# Side-chain changes in a minibinder against a Paraburkholderia BON domain protein

The starting design is a helical minibinder of 94 residues, modelled against a BON domain-containing protein from Paraburkholderia. None of these binders has been made or assayed, and all structures and binding effects are computed.

Target sequence: MQNSKLITAVLAAALLAAASAYAQESSDATQSPPPLQKKVLRAQNRQTEHAVRKALTATKGLNSSGVVVLAKNGAVTLEGSVPEESQIALAQNAAQGVAQAKSVTNRLTVKEPGN

Starting design: PPRRLRRKLRRTFRLLRRRFPSDPIEVIGRRFLQSDPDDDDAPYYFIRYLIRYVPNRRVRRIKRRLAKVLDDNPEDYELTEYYIDRLIRAIRRA

This is the structural model for those sequences.
Amino acid sequence: MQNSKLITAVLAAALLAAASAYAQESSDATQSPPPLQKKVLRAQNRQTEHAVRKALTATKGLNSSGVVVLAKNGAVTLEGSVPEESQIALAQNAAQGVAQAKSVTNRLTVKEPGN
Amino acid sequence: PPRRLRRKLRRTFRLLRRRFPSDPIEVIGRRFLQSDPDDDDAPYYFIRYLIRYVPNRRVRRIKRRLAKVLDDNPEDYELTEYYIDRLIRAIRRA
């Protein structure tokens, strides 16, 4: 008896209609996340963003006023700008020190103040 | 999210970049504009971040109400649009 967890089954047909235990059993009729679960996931993302922002604010020598922190499921992205090149690494290191940040993508650029 | 809401948020971004130019405003607006039209996370995060970066003058209550909608009833697009409209009007009067 085939189990839907055998999606790695090398169906010689390389799947007539997708994986061998197929679309129906593989939960293609999958439920969207319930509204409560979506609310919890978003709250977790907000908590991660808050922790990262707190770490940035606490970092000496870092002006994070131009930094946007985005978090989804532990993946943190830093976007926006800092006034000096050396501050890009400071922001990276601060964000990487946050337990909830499973990964950090740094997209910061340098923008001199008052330009 | 409805096409009407997404269209309204684009207009909101244009107003914000004119009235409150800043790198965060550009980032959140650009990220929203580049998002998939069917992505309901992009409108949600755009609104959440505009609440953070729009100054509180004359709009603190509107921002608080909008944040509560996002926290409690993010799928209520009519109520979201209502508070976005009020926010836009208040910004234009300031």

Binder helix 2 lies across the target's strands. Its Pro24, Val27 and Ile28 gather around target Val68, while its Asp23 and Arg31 pair with target Lys111 and Glu79. Binder helix 3 follows a target helix, placing Asp41, Tyr44, Tyr45, Arg48, Tyr49 and Arg52 along the stretch from target Arg42 to Arg53. Acidic residues in the binder's loops and helix 4 meet target Lys38, Lys39 and Arg46.

Each candidate is compared with the parent sequence, the best design up to that point. Changes always refer to the binder.

## 1. Asp23Met

With Asp23Met in helix 2, predicted affinity is much lower. The aspartate hydrogen-bonds to target Ser81 and forms a salt bridge with target Lys111. Methionine is uncharged and poorly suited to either role, which may explain why the candidate cannot be placed reliably on the target. The starting design remains the parent sequence.

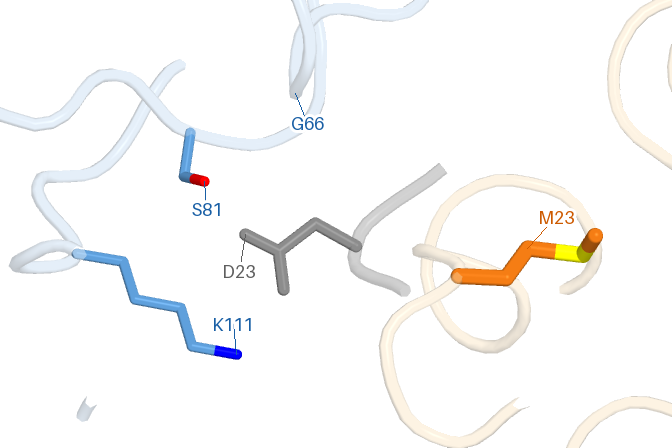
Asp23Met laid onto the parent's pose near target Gly66, Ser81 and Lys111, with the old side chain gray, the new one orange and target residues blue. Each close-up shows one of several predicted models, with close polar atoms joined by dashes; some don't hold up in repeat predictions, and the text doesn't count them.

## 2. Arg48Tyr

Arg48Tyr in helix 3 improves the modelled interface. The arginine pairs with target Glu49 but also presses against the like-charged target Arg46. Tyrosine rests against both and hydrogen-bonds to the glutamate, so relief of repulsion is a plausible cause. Binder Arg52 takes over the salt bridge to target Glu49, while binder Asp41 loses its link to target Lys72. The change is carried forward.

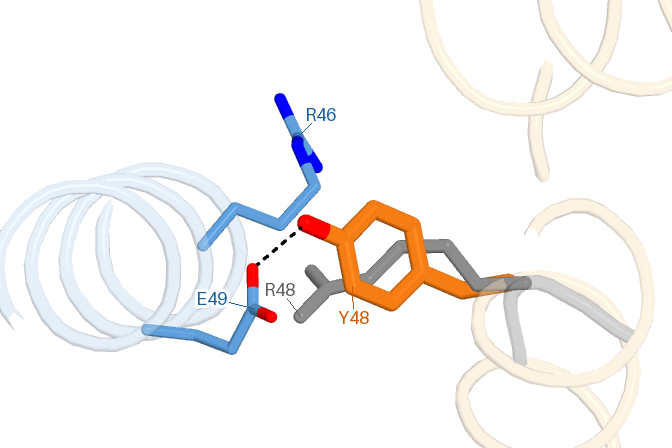
Arg48Tyr beside target Arg46 and Glu49, with the old binder laid onto the new pose.

## 3. Tyr45Phe

Predicted affinity is lower with Tyr45Phe in helix 3. The tyrosine lies against target Arg42 and Asn45 and hydrogen-bonds to the latter, whereas phenylalanine finds no lasting contact. Binder Tyr53 also loses a hydrogen bond to target Arg53. In this parent sequence, the hydroxyl appears to help seat the ring. The change is dropped.

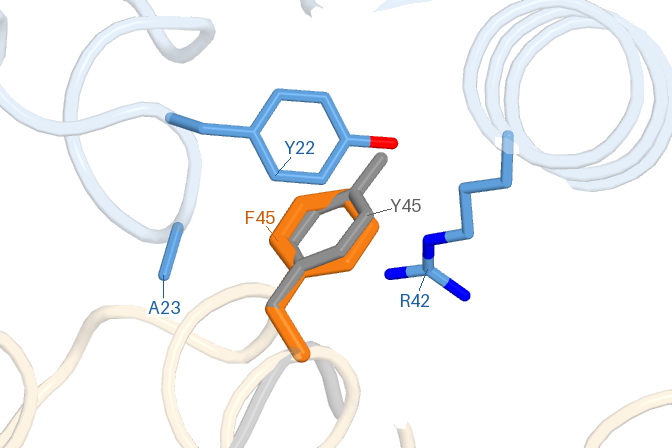
Tyr45Phe with target Tyr22, Ala23 and Arg42, the old binder laid onto the new pose.

## 4. Ile28Asn

Ile28Asn in helix 2 makes the modelled interface deteriorate sharply. Isoleucine supplies a nonpolar contact with target Val68, and with asparagine no dependable binding pose emerges. A polar amide is probably a poor partner for this hydrophobic patch. The parent sequence stands.

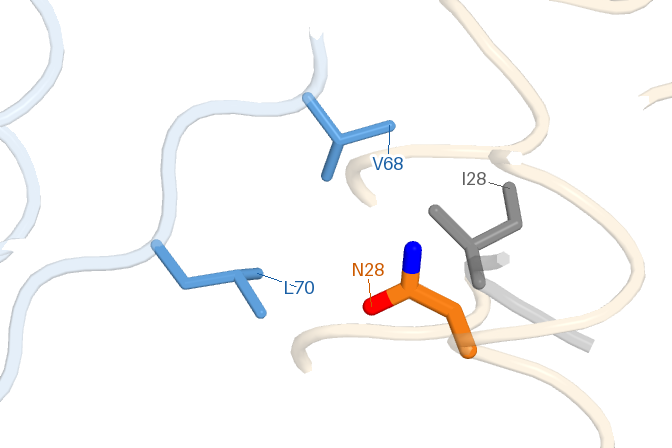
Ile28Asn near target Val68 and Leu70.

## 5. Tyr49Arg + Tyr53Phe

Tyr49Arg + Tyr53Phe, both in helix 3, gives higher predicted affinity. Binder Tyr49 touches target Glu49 and Leu70 and hydrogen-bonds to the backbone of target Val69. Arginine gives up that bond, keeps the leucine contact and forms a salt bridge with the glutamate. Binder Phe53 stays against target Val68 without the tyrosine's hydrogen bonds to target Arg53 and the Val67 backbone.

Binder Tyr48 and Arg52 lose their polar links to target Glu49, and binder Tyr44 gains packing against target Arg46. The new charge pair may help, but the changes are not separated. Both are carried forward.

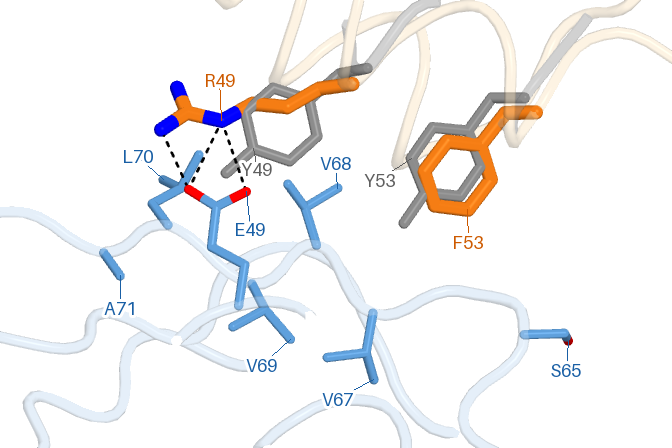
Tyr49Arg + Tyr53Phe among target Glu49, Ser65 and Val67 through Ala71.

## 6. Val27Lys + Asp41Asn + Arg49Lys

For Val27Lys + Asp41Asn + Arg49Lys, predicted affinity is far lower. Lysine replaces the helix 2 valine that touches target Val68 and Glu79. In helix 3, asparagine removes the charge paired with target Arg42, and another lysine replaces the arginine paired with target Glu49. No trustworthy pose results, so the loss cannot be traced to one change. None is kept.

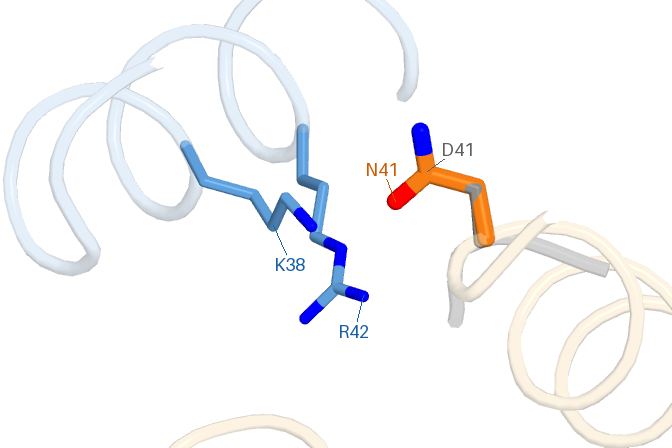
Asp41Asn near target Lys38 and Arg42, with the candidate laid onto the parent's pose.

## 7. Asp41Glu + Tyr44Gly + Asp72Glu

The modelled interface deteriorates greatly with Asp41Glu + Tyr44Gly + Asp72Glu. Binder Glu41 still touches target Arg42 but no longer forms the salt bridge. Glycine forfeits the tyrosine's contacts with target Arg42 and Arg46 and may also loosen helix 3. In helix 4, a marginal contact with target Lys39 disappears, although binder Glu75 now pairs with that lysine. A weaker hold on the target's arginines is a likely cause, and the set is discarded.

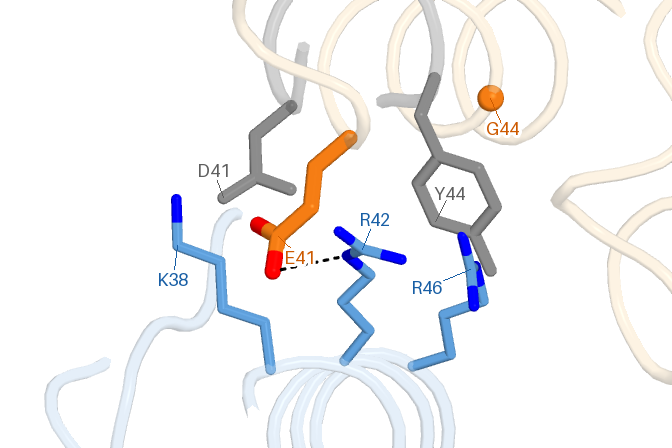
Asp41Glu + Tyr44Gly facing target Lys38, Arg42 and Arg46.

## 8. Tyr45Ala + Arg49His

Tyr45Ala + Arg49His leads to much lower predicted affinity. Alanine loses the tyrosine's contacts with target Arg42 and Asn45 and only grazes target Arg46. Histidine hydrogen-bonds to target Glu49 but lacks the arginine's salt bridge and its contact with target Leu70. Binder Asp40, Asp41 and Tyr44 also lose polar links, suggesting that the smaller side chains unsettle this part of the interface. Neither change is retained.

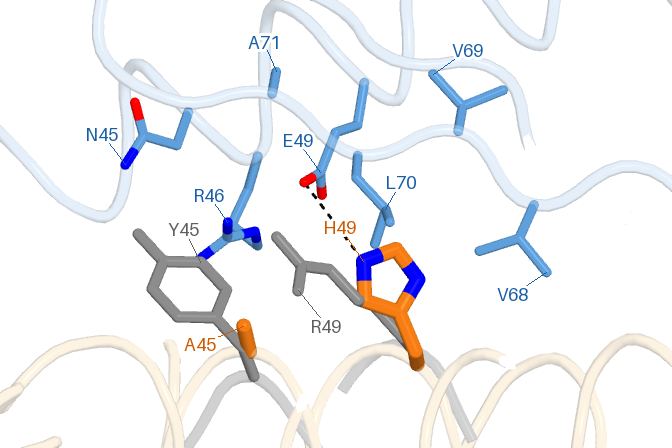
Tyr45Ala + Arg49His near target Asn45, Arg46, Glu49 and Val68 through Ala71.

## 9. Asp23Tyr + Arg52Gln

With Asp23Tyr + Arg52Gln, the modelled interface deteriorates severely. The tyrosine lies against target Gly80 and Ser81 without the aspartate's hydrogen bond or salt bridge. Glutamine in helix 3 removes a like-charge pairing with target Arg53, along with most of that contact. The result fits a need for Asp23 but leaves the glutamine's own effect unknown. The parent sequence is unchanged.

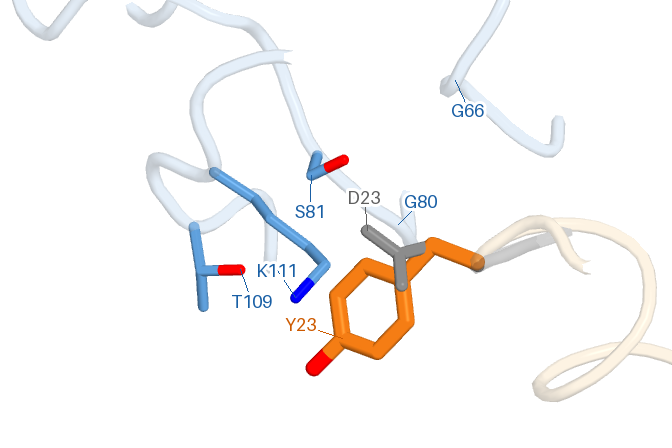
Asp23Tyr near target Gly66, Gly80, Ser81, Thr109 and Lys111.

## 10. Ile28Leu + Arg49Asn

Predicted affinity is far lower for Ile28Leu + Arg49Asn. Leucine preserves the contact with target Val68, but the short, neutral asparagine only brushes target Glu49, Val69 and Leu70. Binder Tyr45 also loses its packing against target Arg42 and Asn45. The contacts point toward position 49, though a cost from leucine cannot be excluded. Both changes are dropped.

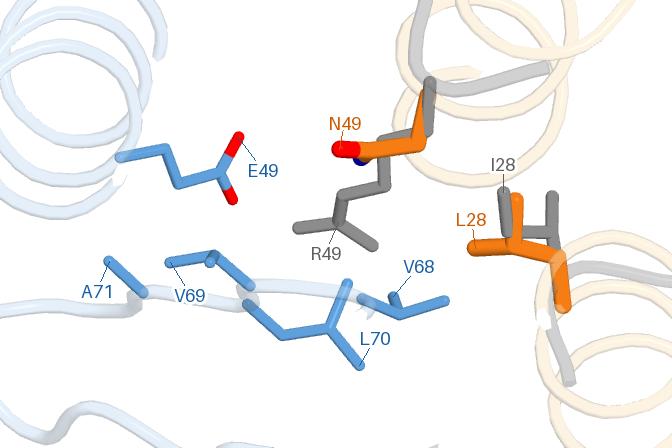
Ile28Leu + Arg49Asn beside target Glu49 and Val68 through Ala71.

## 11. Asp23Gly + Val27His + Phe53Tyr

Asp23Gly + Val27His + Phe53Tyr causes a large deterioration of the modelled interface. Glycine loses the links to target Ser81 and Lys111, and histidine touches target Gly80 instead of Val68 and Glu79. The restored binder Tyr53 keeps its contact with target Val68 and adds a hydrogen bond to the Val69 backbone. The losses in helix 2 probably outweigh that addition, and the candidate is set aside.

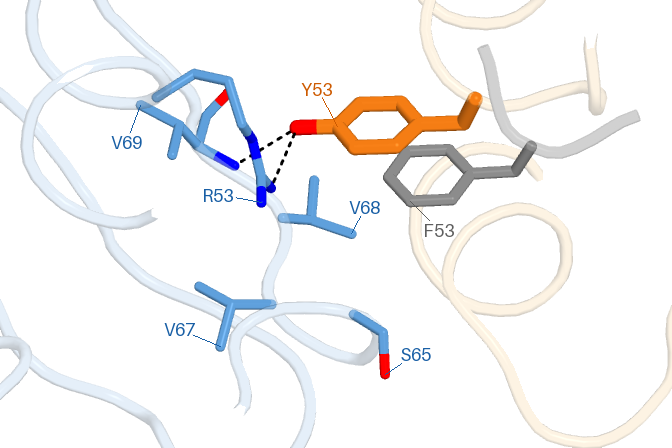
Phe53Tyr near target Arg53, Ser65, Val67, Val68 and Val69.

## 12. Phe53Glu

Phe53Glu leaves predicted affinity about the same. Glutamate gives up the ring's contact with target Val68 and finds no regular partner, while binder Asp40 gains a salt bridge with target Arg42. Either the ring contributes little or the new pair offsets its loss. The parent sequence keeps Phe53.

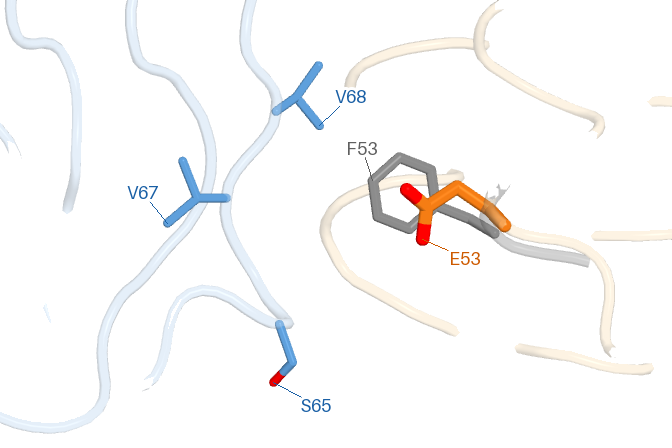
Phe53Glu near target Ser65, Val67 and Val68.

## 13. Asp23Gln

Asp23Gln results in lower predicted affinity. Glutamine retains the hydrogen bond to target Ser81 and touches target Gly80, but cannot form the salt bridge with target Lys111. Binder Asp40 again pairs with target Arg42. The penalty is milder than with methionine, suggesting that the hydrogen bond and the charge both matter. Asp23 stays.

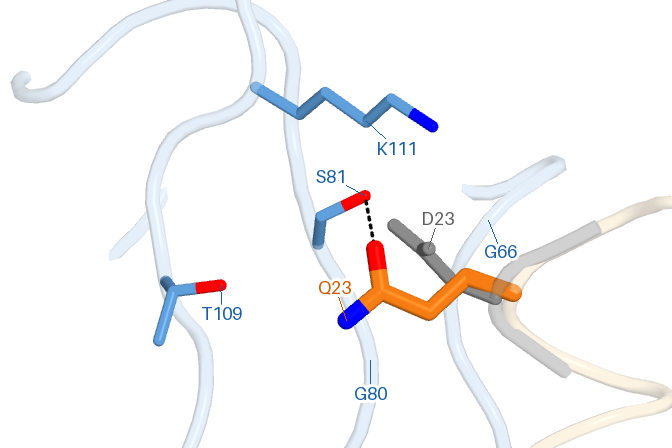
Asp23Gln near target Gly66, Gly80, Ser81, Thr109 and Lys111.

## 14. Tyr45Phe + Arg49Pro + Asp71Phe

Under Tyr45Phe + Arg49Pro + Asp71Phe, the modelled interface deteriorates drastically. Binder Phe45 only skims target Asn45 and Ala71. Proline abandons target Glu49 and Leu70 and may distort helix 3. In helix 4, binder Phe71 spreads over target Lys39, Arg42, Ala43 and Arg46 but sacrifices the salt bridge with Arg46. The added packing apparently cannot repay these losses, and nothing is carried forward.

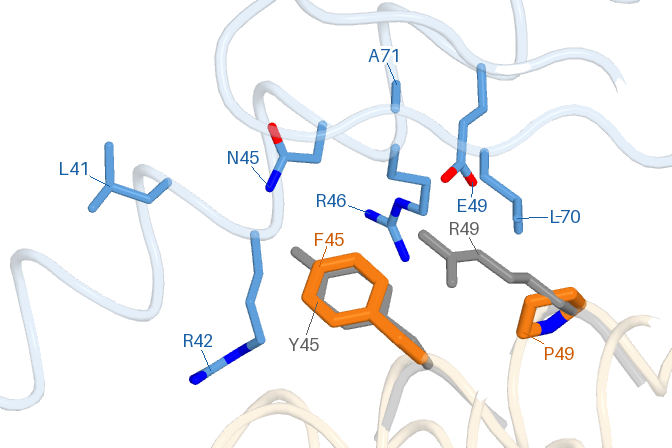
Tyr45Phe + Arg49Pro near target Leu41, Arg42, Asn45, Arg46, Glu49, Leu70 and Ala71.

## 15. Asp40Gln

Predicted affinity is lower with Asp40Gln, in the loop before helix 3. The aspartate pairs with target Lys38, and its backbone hydrogen-bonds to target Arg42. Glutamine makes only glancing contact with either. Although binder Asp41 picks up the lysine, this basic patch seems to prefer an acid at position 40 as well. The change is not kept.

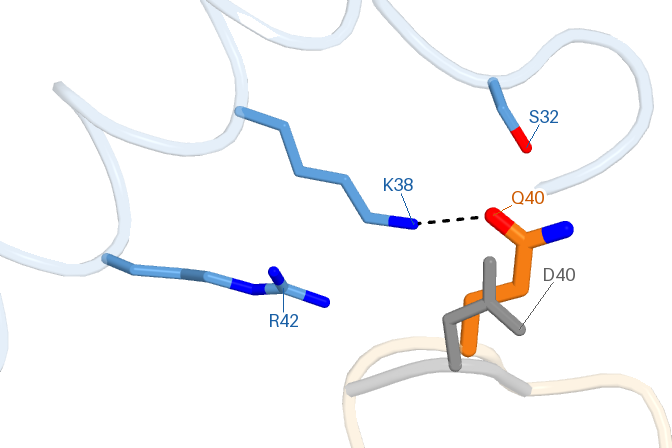
Asp40Gln near target Ser32, Lys38 and Arg42.

## 16. Arg10Glu + Tyr45Phe + Lys63Leu

Arg10Glu + Tyr45Phe + Lys63Leu improves the modelled interface. Positions 10 and 63, in helices 1 and 4, make no sustained target contact before or after. Binder Phe45 leaves the tyrosine's partners, target Arg42 and Asn45, and settles against target Leu70, Ala71 and Lys72. Binder Arg30 gains a salt bridge with target Glu79, while binder Pro24 loses contact with target Val68 and binder Tyr44 packs less against target Arg46.

Tyr45Phe alone lowered predicted affinity in candidate 3, before Arg49 and Phe53 were present. The new surroundings may let the ring reach a more hydrophobic seat. The distant changes also make the binder less positive, which could suit this basic site, so no single change earns the credit. All are retained.

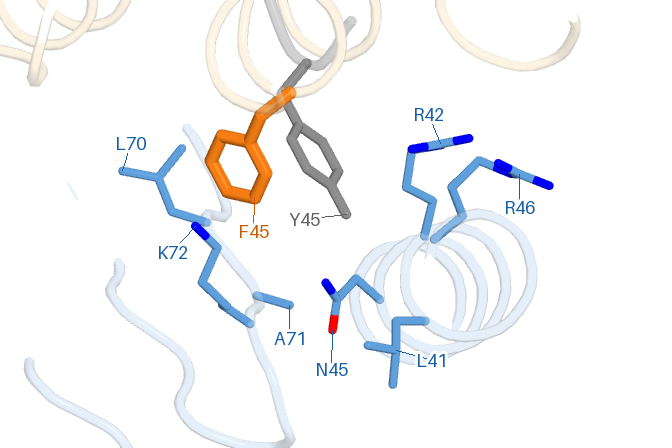
Tyr45Phe among target Leu41, Arg42, Asn45, Arg46, Leu70, Ala71 and Lys72.

## The final design

Candidate 16 is the best design overall, carrying Arg10Glu + Tyr45Phe + Arg48Tyr + Tyr49Arg + Tyr53Phe + Lys63Leu. Its predicted affinity is far higher than that of the starting design, and its interface is modelled with confidence.

Final sequence: PPRRLRRKLERTFRLLRRRFPSDPIEVIGRRFLQSDPDDDDAPYFFIYRLIRFVPNRRVRRILRRLAKVLDDNPEDYELTEYYIDRLIRAIRRA

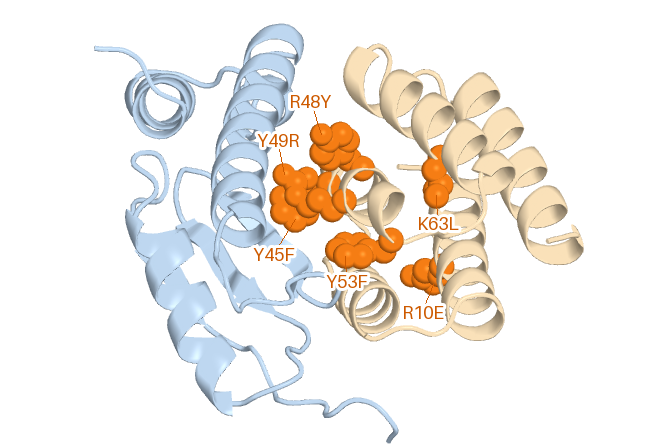
The final complex, with the target pale blue, the binder pale orange and side chains that differ from the start as orange spheres.

## What the target wants from a binder

On the target's strands and adjoining loops, the predictions favor nonpolar binder residues at 27 and 28 against target Val68, flanked by complementary charges. Binder Asp23 serves target Ser81 and Lys111, and binder Arg30 and Arg31 meet target Glu79. The clearest things to avoid are a neutral residue at 23 and a polar one such as asparagine at 28.

Along the target's helix, the predictions favor binder aspartates at 40, 41, 71 and 72 facing target Lys38, Lys39, Arg42 and Arg46, with only position 40 examined alone. Binder Tyr44 and Tyr48 lie against the target's arginines, and tyrosine at 48 is preferred to another positive charge. Binder Arg49 complements target Glu49. Every candidate replacing it fares much worse in the models, though always alongside other changes.

Binder position 45 appears to need an aromatic ring, with the choice of tyrosine or phenylalanine depending on the rest of the sequence, while position 53 is more tolerant. Across this site, the predictions disfavor shrinking the central side chains of helix 3 or trading matched charges for bulk.